Scientist: How does a small helical protein grip a surface where prolines, leucines and valines lie among charged side chains? It has to cover the nonpolar patches without stranding the charges.

Colleague: That is the problem on this face of CheW, a bacterial chemotaxis protein, here from an unclassified Roseateles. All the structures and binding effects we discuss are computed, and none is measured.

Scientist: The target sequence is: MKRDDEPDDAQTRALAWREAFDQSFVRAPDDRKVERHDFLAIQAGGGRYALRLSEVTGLQALKSLTPCPSRRAELLGLSSFRGQVLPVYDLRVLLGSGTARERPAWWVAARDGPLGLAFDVFECHLRLPGDAIARAGAADSRLFTGETLRSGEQLRPIVSIPSILQRIREVVQQQRPQHLTEKN

The starting 69-residue minibinder is: MSKEEYLKEVEEYLIEYGLEDKIEIVKNYSENKLRQVYEVFATLVGYFDDSPENKEKIKKLFIKVLKKQ

The predicted pose of the binder on its target:
Amino acid sequence: MKRDDEPDDAQTRALAWREAFDQSFVRAPDDRKVERHDFLAIQAGGGRYALRLSEVTGLQALKSLTPCPSRRAELLGLSSFRGQVLPVYDLRVLLGSGTARERPAWWVAARDGPLGLAFDVFECHLRLPGDAIARAGAADSRLFTGETLRSGEQLRPIVSIPSILQRIREVVQQQRPQHLTEKN
Amino acid sequence: MSKEEYLKEVEEYLIEYGLEDKIEIVKNYSENKLRQVYEVFATLVGYFDDSPENKEKIKKLFIKVLKKQ
């Protein structure tokens, strides 16, 4: 039934996708030794991106949000995931996609910090070998991307969630003077 | 940071915002929960101006964060 058709966790989807892809015209058995990496293919502000599955802990439709009317456009508000309240940021704003025109439909929770990232479209799960990942020379900190994922004819910047976390923590420290935080 | 350091920071936020009655609740949290609560609190404080109106909004948000835990 359709009500049981709700997406399960990303790892279950990764396994199903891997089996379907391996059934195709996969070239040589030697590729079986290659380490595989899992990604979520997404869209934000009309751009196509990839998120490493190892850096997220969930994917949900963005249904409810407690607004946080801050001066910074990137913070949308608070939402909950598995009983934990997280700040949710607009990935379109963080990536510099210009003006957010519509409310983002999806969000993921970061695995290693209290961070939600909202975006427009979840496309699919990708499981690809490491040679599908190309490193850029210098990471563009404004875009939070230092790597690119090749999937067939498509190229997607890989968004670094740890880099986003680091930037947000730097913003928080500058808005709250560091010397007050360090009064040990 | 250790669990004890996260707890201390969360307790200081609660005291600063007049929520001393919530301290016993957070003492029962795991280290991971304390870290998450601490970082959410720090984010809320860092993203708002230090005005009386915003201080009351932050207090209400702290309560919501704790109630959903």

How do they meet?

Colleague: Mostly through the binder's third and fourth helices and the loop between them. Each round is compared with the parent sequence, the best design so far. The residues being changed are always the binder's, and those they touch are the target's.

Scientist: We begin with Lys8→Arg in the first helix, where the lysine has no lasting contact. What happens?

Colleague: Predicted affinity is essentially unchanged, so the parent sequence stays. Arginine keeps the charge and finds no steady partner either.

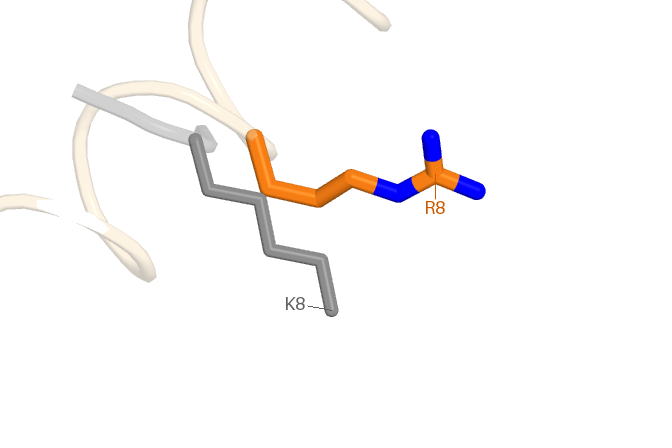
Lys8→Arg, with no target residue near enough to draw; close-ups show the old side chain gray, the new one orange and target residues blue. Each close-up shows one of several predicted models, with close polar atoms joined by dashes; some don't hold up in repeat predictions, and the text doesn't count them.

Scientist: What about Glu39→Tyr with Leu61→Ile? Glu39, in the third helix, lies against Pro114 and forms a salt bridge with Arg169. Leu61, in the fourth, touches Cys68 and Leu78.

Colleague: The pair is less likely to bind, by the model, and is dropped. No reliable placement emerges, so the new contacts are unknown. Losing the charge pair or reshaping the leucine could each be responsible.

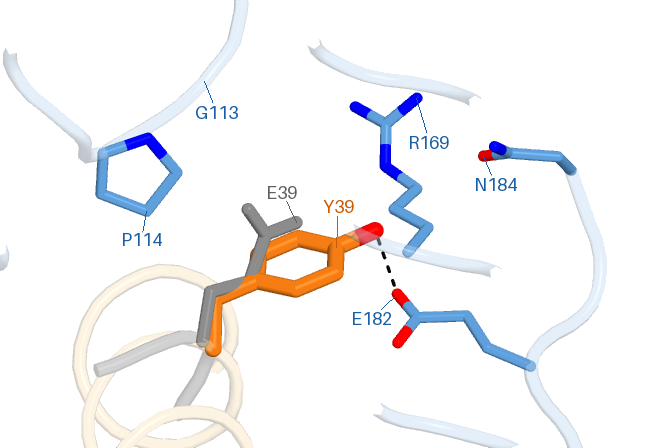
Glu39→Tyr, with target Pro114 and Arg169 among the residues drawn.

Scientist: And Glu39→Asp with Gly46→Gln? That glycine, also in the third helix, only grazes Val172 and Gln175.

Colleague: This is disfavored by the calculation and discarded, again without a trustworthy arrangement. Aspartate may be too short for Arg169, or glutamine may fit poorly.

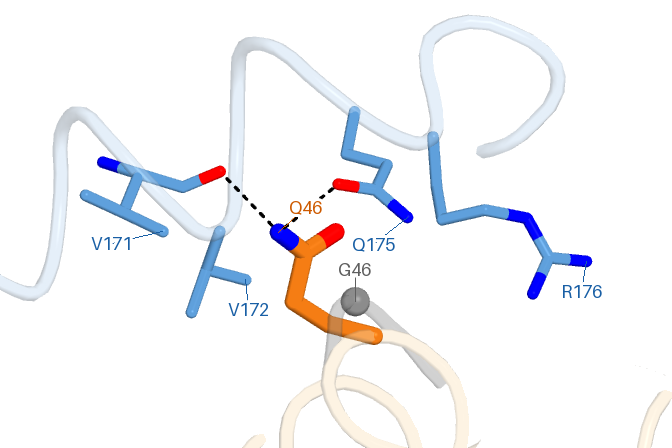
Gly46→Gln beside target Val171, Val172, Gln175 and Arg176.

Scientist: Gln36, in the third helix, rests on Gln84 and hydrogen-bonds to it. What does Gln36→Arg do?

Colleague: The prediction hardly moves, and glutamine stays. Arginine makes the same contacts, so it seems to add little.

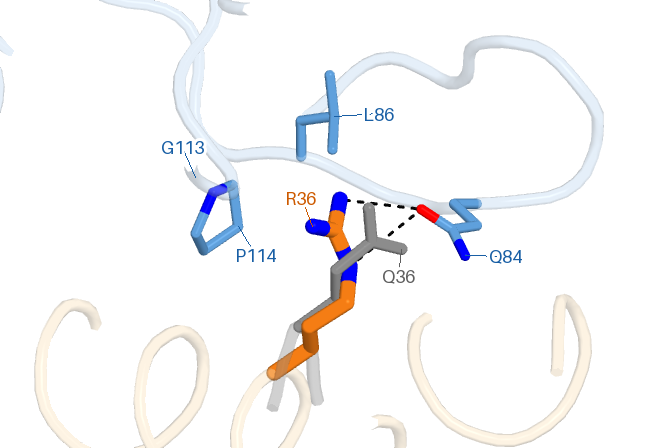
Gln36→Arg near target Gln84, Leu86 and Pro114.

Scientist: Next come Glu16→Asp, Gly46→Ala and Lys68→Ser. Glu16, in the first helix, pairs with Arg176, Gly46 brushes the target, and Lys68, in the tail, leans on Val85.

Colleague: Predicted affinity rises, and all three enter the parent sequence. Asp16 trades the salt bridge for packing and a hydrogen bond with His179, Ala46 settles against Val172 and Gln175, and Ser68 still touches Val85. Alanine plausibly fills a small gap and steadies the helix, but the credit cannot be divided.

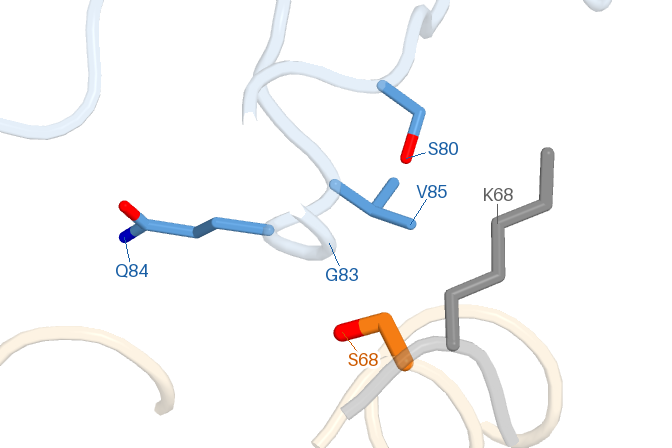
Lys68→Ser beside target Gly83, Gln84 and Val85.

Scientist: Then Asp16→Gln with Gln69→Leu? Asp16 has that hold on His179, while the terminal Gln69 just skims Gly83.

Colleague: That design is predicted to bind more weakly and is set aside. Gln16 loses His179 and scarcely reaches Leu180, and Leu69 has no stable partner. The lost hydrogen bond may be the cost.

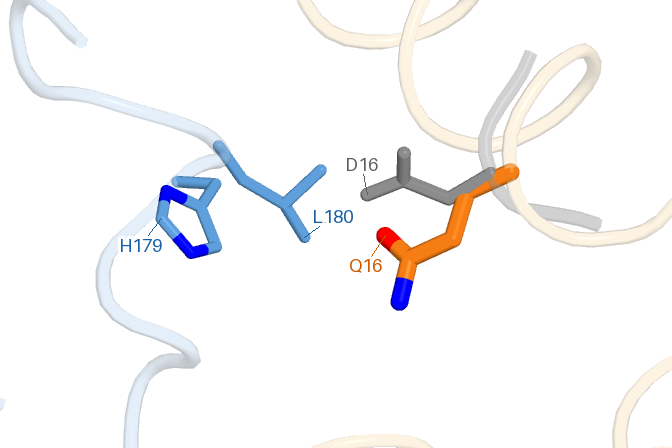
Asp16→Gln near target His179 and Leu180.

Scientist: How about Glu9→Ser with Ala46→His? Glu9, in the first helix, forms a salt bridge with Arg176, and Ala46 sits on Val172 and Gln175.

Colleague: The calculation has no clear preference, so neither is kept. Ser9 lets go of the target, while His46 lies against Val171 and Val172. The effects may cancel, or both may be small.

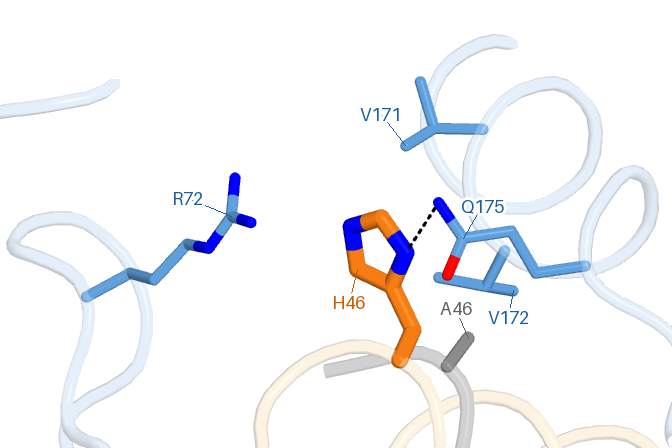
Ala46→His among target Arg72, Val171, Val172 and Gln175.

Scientist: Take Lys8→Glu, Glu39→Asp and Lys57→Arg. Lys8 is free of the target, Glu39 meets Pro114 and Arg169, and Lys57, in the fourth helix, touches Pro69.

Colleague: Predicted affinity falls, and the parent sequence stands. Glu8 makes no steady contact and Arg57 retains Pro69. Asp39 keeps Pro114 but loses the salt bridge, and the binder's Val40 comes away from Pro87 and Pro114. I suspect the shorter acid, though it never changes alone.

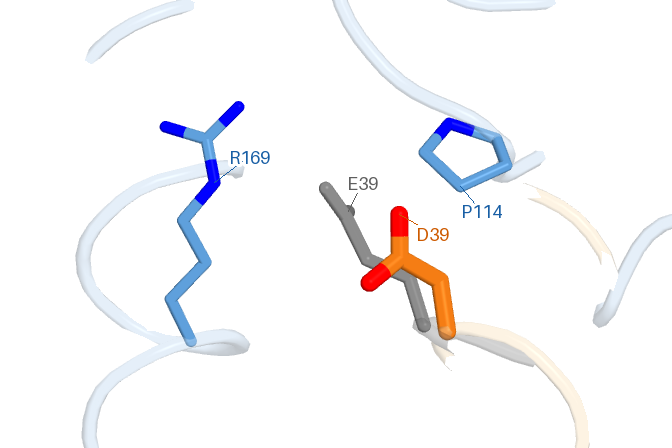
Glu39→Asp with target Pro114 and Arg169.

Scientist: What of Gln36→Tyr by itself? The glutamine now offers just its hydrogen bond to Gln84.

Colleague: It is predicted to bind far more tightly and joins the parent sequence. The ring packs against Gln84 and Pro114, and the residue hydrogen-bonds to the backbone of Val85. The gain belongs to this one change, probably because tyrosine combines a flat face that suits proline with a polar tip that suits a strand's backbone.

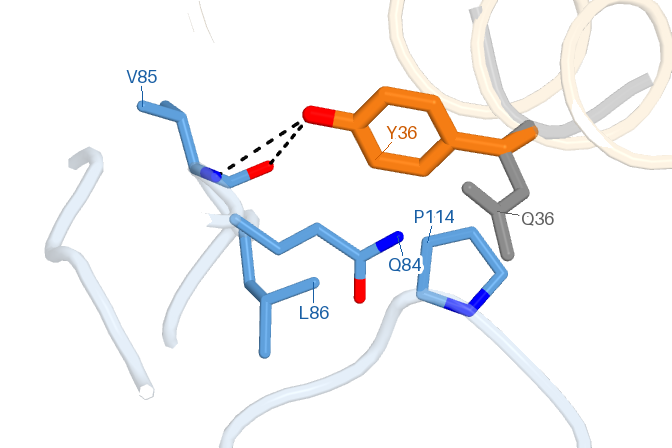
Gln36→Tyr among target Gln84, Val85, Leu86 and Pro114.

Scientist: Now Glu12→Met with Tyr36→Arg. Glu12, in the first helix, hardly reaches Leu180, and Tyr36 spans Gln84, Val85 and Pro114.

Colleague: This is much less likely to bind, by the model, and is not adopted. Met12 finds His179, but Arg36 retains only packing on Gln84. Since arginine earlier performed like glutamine, removing the tyrosine is the probable cause.

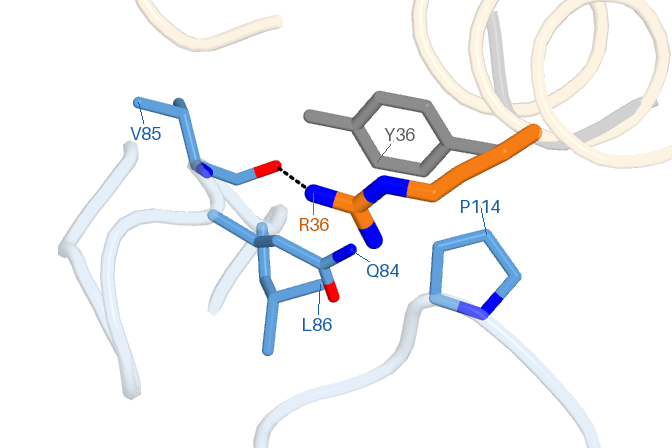
Tyr36→Arg beside target Gln84, Val85, Leu86 and Pro114.

Scientist: What comes of Lys8→Arg with Thr43→Ile? Lys8 still has no partner, and Thr43, in the third helix, rests on Pro87.

Colleague: The calculation favors the pair, and both are carried forward. Ile43 touches Ile168 and Val172 as well as Pro87, putting hydrocarbon in place of a hydroxyl on a nonpolar patch. Arg8 merely approaches the like-charged Lys183 and made no difference in an earlier parent sequence, so isoleucine is the likelier contributor.

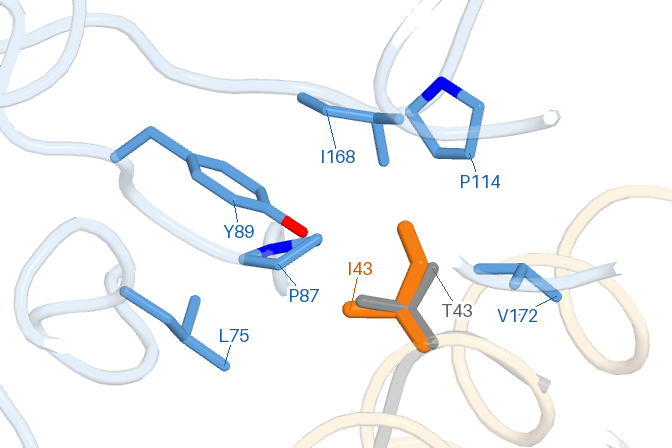
Thr43→Ile with target Pro87, Ile168 and Val172 among its neighbors.

Scientist: And Glu12→Asn with Phe48→Ala? Glu12 now lies against Leu180, and Phe48, in the loop after the third helix, against Pro69.

Colleague: Predicted affinity rises, giving a new parent sequence. Asn12 leaves the target, while Ala48 keeps Pro69 and forms a backbone hydrogen bond with Arg71. The binder's Leu44 gains Cys68, and its Tyr47 gains packing on Ser70 and a hydrogen bond to Glu74. A smaller side chain may let the loop seat better, although neither change is isolated.

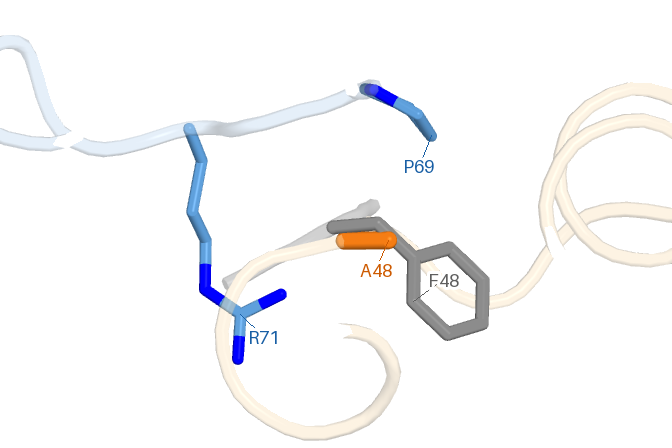
Phe48→Ala beside target Pro69 and Arg71.

Scientist: Consider Glu39→Tyr with Ile43→Tyr. Glu39 has Pro114 and its Arg169 salt bridge, and Ile43 covers Pro87 and Ile168.

Colleague: The result is predicted to bind more weakly, so both are declined. Tyr39 packs against Pro114 and Arg169 without the charge pairing. Tyr43 extends to Leu115 and Val172, but the binder's Tyr47 loses its hydrogen bond to Tyr89. The added packing apparently fails to repay the lost polar bonds.

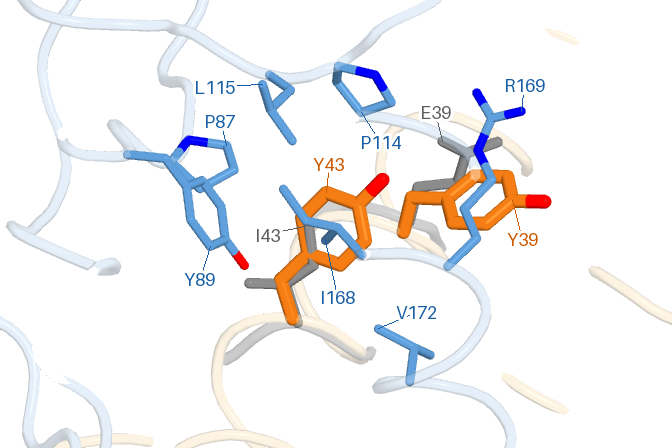
Ile43→Tyr and Glu39→Tyr near target Pro87, Tyr89, Pro114, Ile168 and Arg169.

Scientist: What about Arg35→Lys, Tyr47→Leu and Lys64→Tyr? Arg35 has no steady partner, and Lys64, in the fourth helix, touches Thr66. Tyr47, ending the third, nestles among Ser70, Arg72, Glu74, Leu75, Tyr89 and Val171. It hydrogen-bonds to Glu74 and Tyr89, and backbone to backbone with Arg71.

Colleague: Predicted affinity falls sharply, and none is retained. Lys35 stays clear, and Tyr64 adds Leu78 and Val85. Leu47 keeps the backbone bond and some packing but loses Glu74, Val171 and the hydrogen bond to Tyr89. It probably underfills the pocket, and it has no hydroxyl to offer.

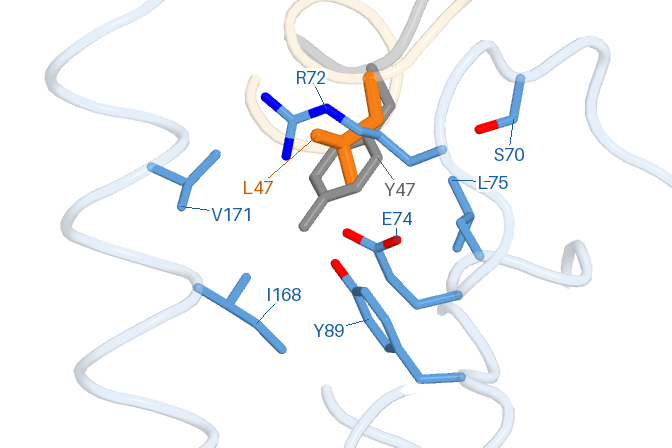
Tyr47→Leu among target Ser70, Arg72, Glu74, Leu75, Tyr89 and Val171.

Scientist: And Tyr38→Asp with Tyr47→Lys? Tyr38, in the third helix, hydrogen-bonds to Arg176, and Tyr47 occupies that same pocket.

Colleague: The calculation strongly disfavors them, leaving the parent sequence intact. Asp38 gains a salt bridge with Arg176. Lys47 keeps Ser70, Arg72 and the backbone bond, but abandons the rest and brings its positive charge close to Arg72. Both large losses involving this tyrosine point to its importance, though other changes accompany each.

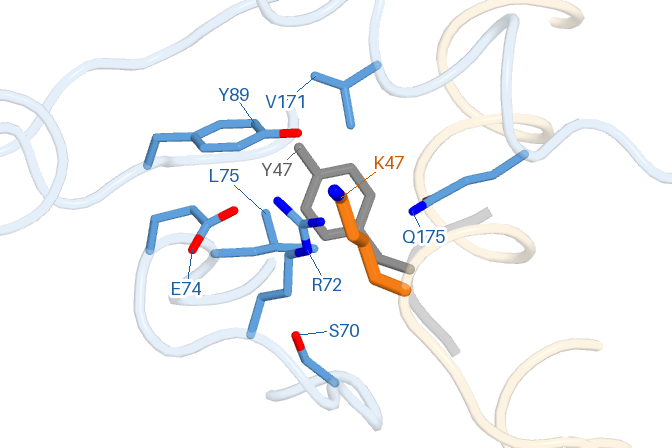
Tyr47→Lys near target Ser70, Arg72, Glu74, Leu75 and Tyr89.

Scientist: Which design comes out best overall?

Colleague: The one carrying Arg8, Asn12, Asp16, Tyr36, Ile43, Ala46, Ala48 and Ser68. It is predicted to bind far more tightly than the start, with a confidently modelled interface. Its sequence is: MSKEEYLREVENYLIDYGLEDKIEIVKNYSENKLRYVYEVFAILVAYADDSPENKEKIKKLFIKVLKSQ

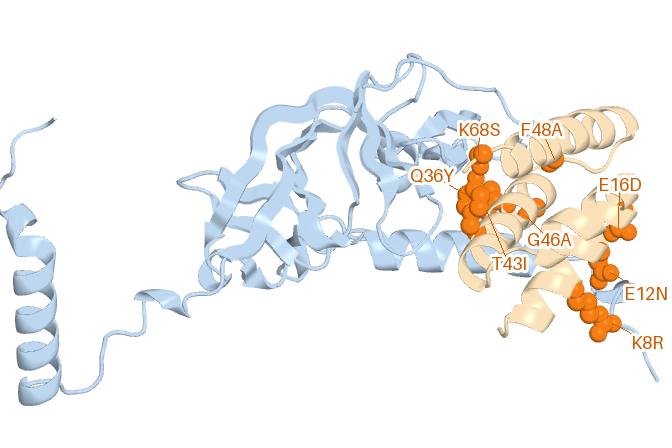
The final complex, with the target pale blue, the binder pale orange and side chains that differ from the start as orange spheres.

Scientist: So what does this target want from a binder?

Colleague: The predictions favor a third helix anchored by two tyrosines. Binder Tyr36, the clearest case, covers target Gln84 and Pro114 and bonds to the Val85 backbone. Binder Tyr47 fills the pocket by target Leu75 and Tyr89 and bonds to Glu74. Between them, the favored designs have glutamate at 39 to reach target Arg169 and isoleucine at 43 on target Pro87 and Ile168. Alanine serves at 46 and 48, while binder Asp49 pairs with target Arg71 and binder Leu61 covers target Cys68 and Leu78.

The predictions argue against replacing either tyrosine, shortening or neutralizing Glu39, or putting a positive charge at 47. Those warnings mostly rest on combined changes, as does the doubt over a bulky ring at 43, where extra contacts do not bring tighter predicted binding.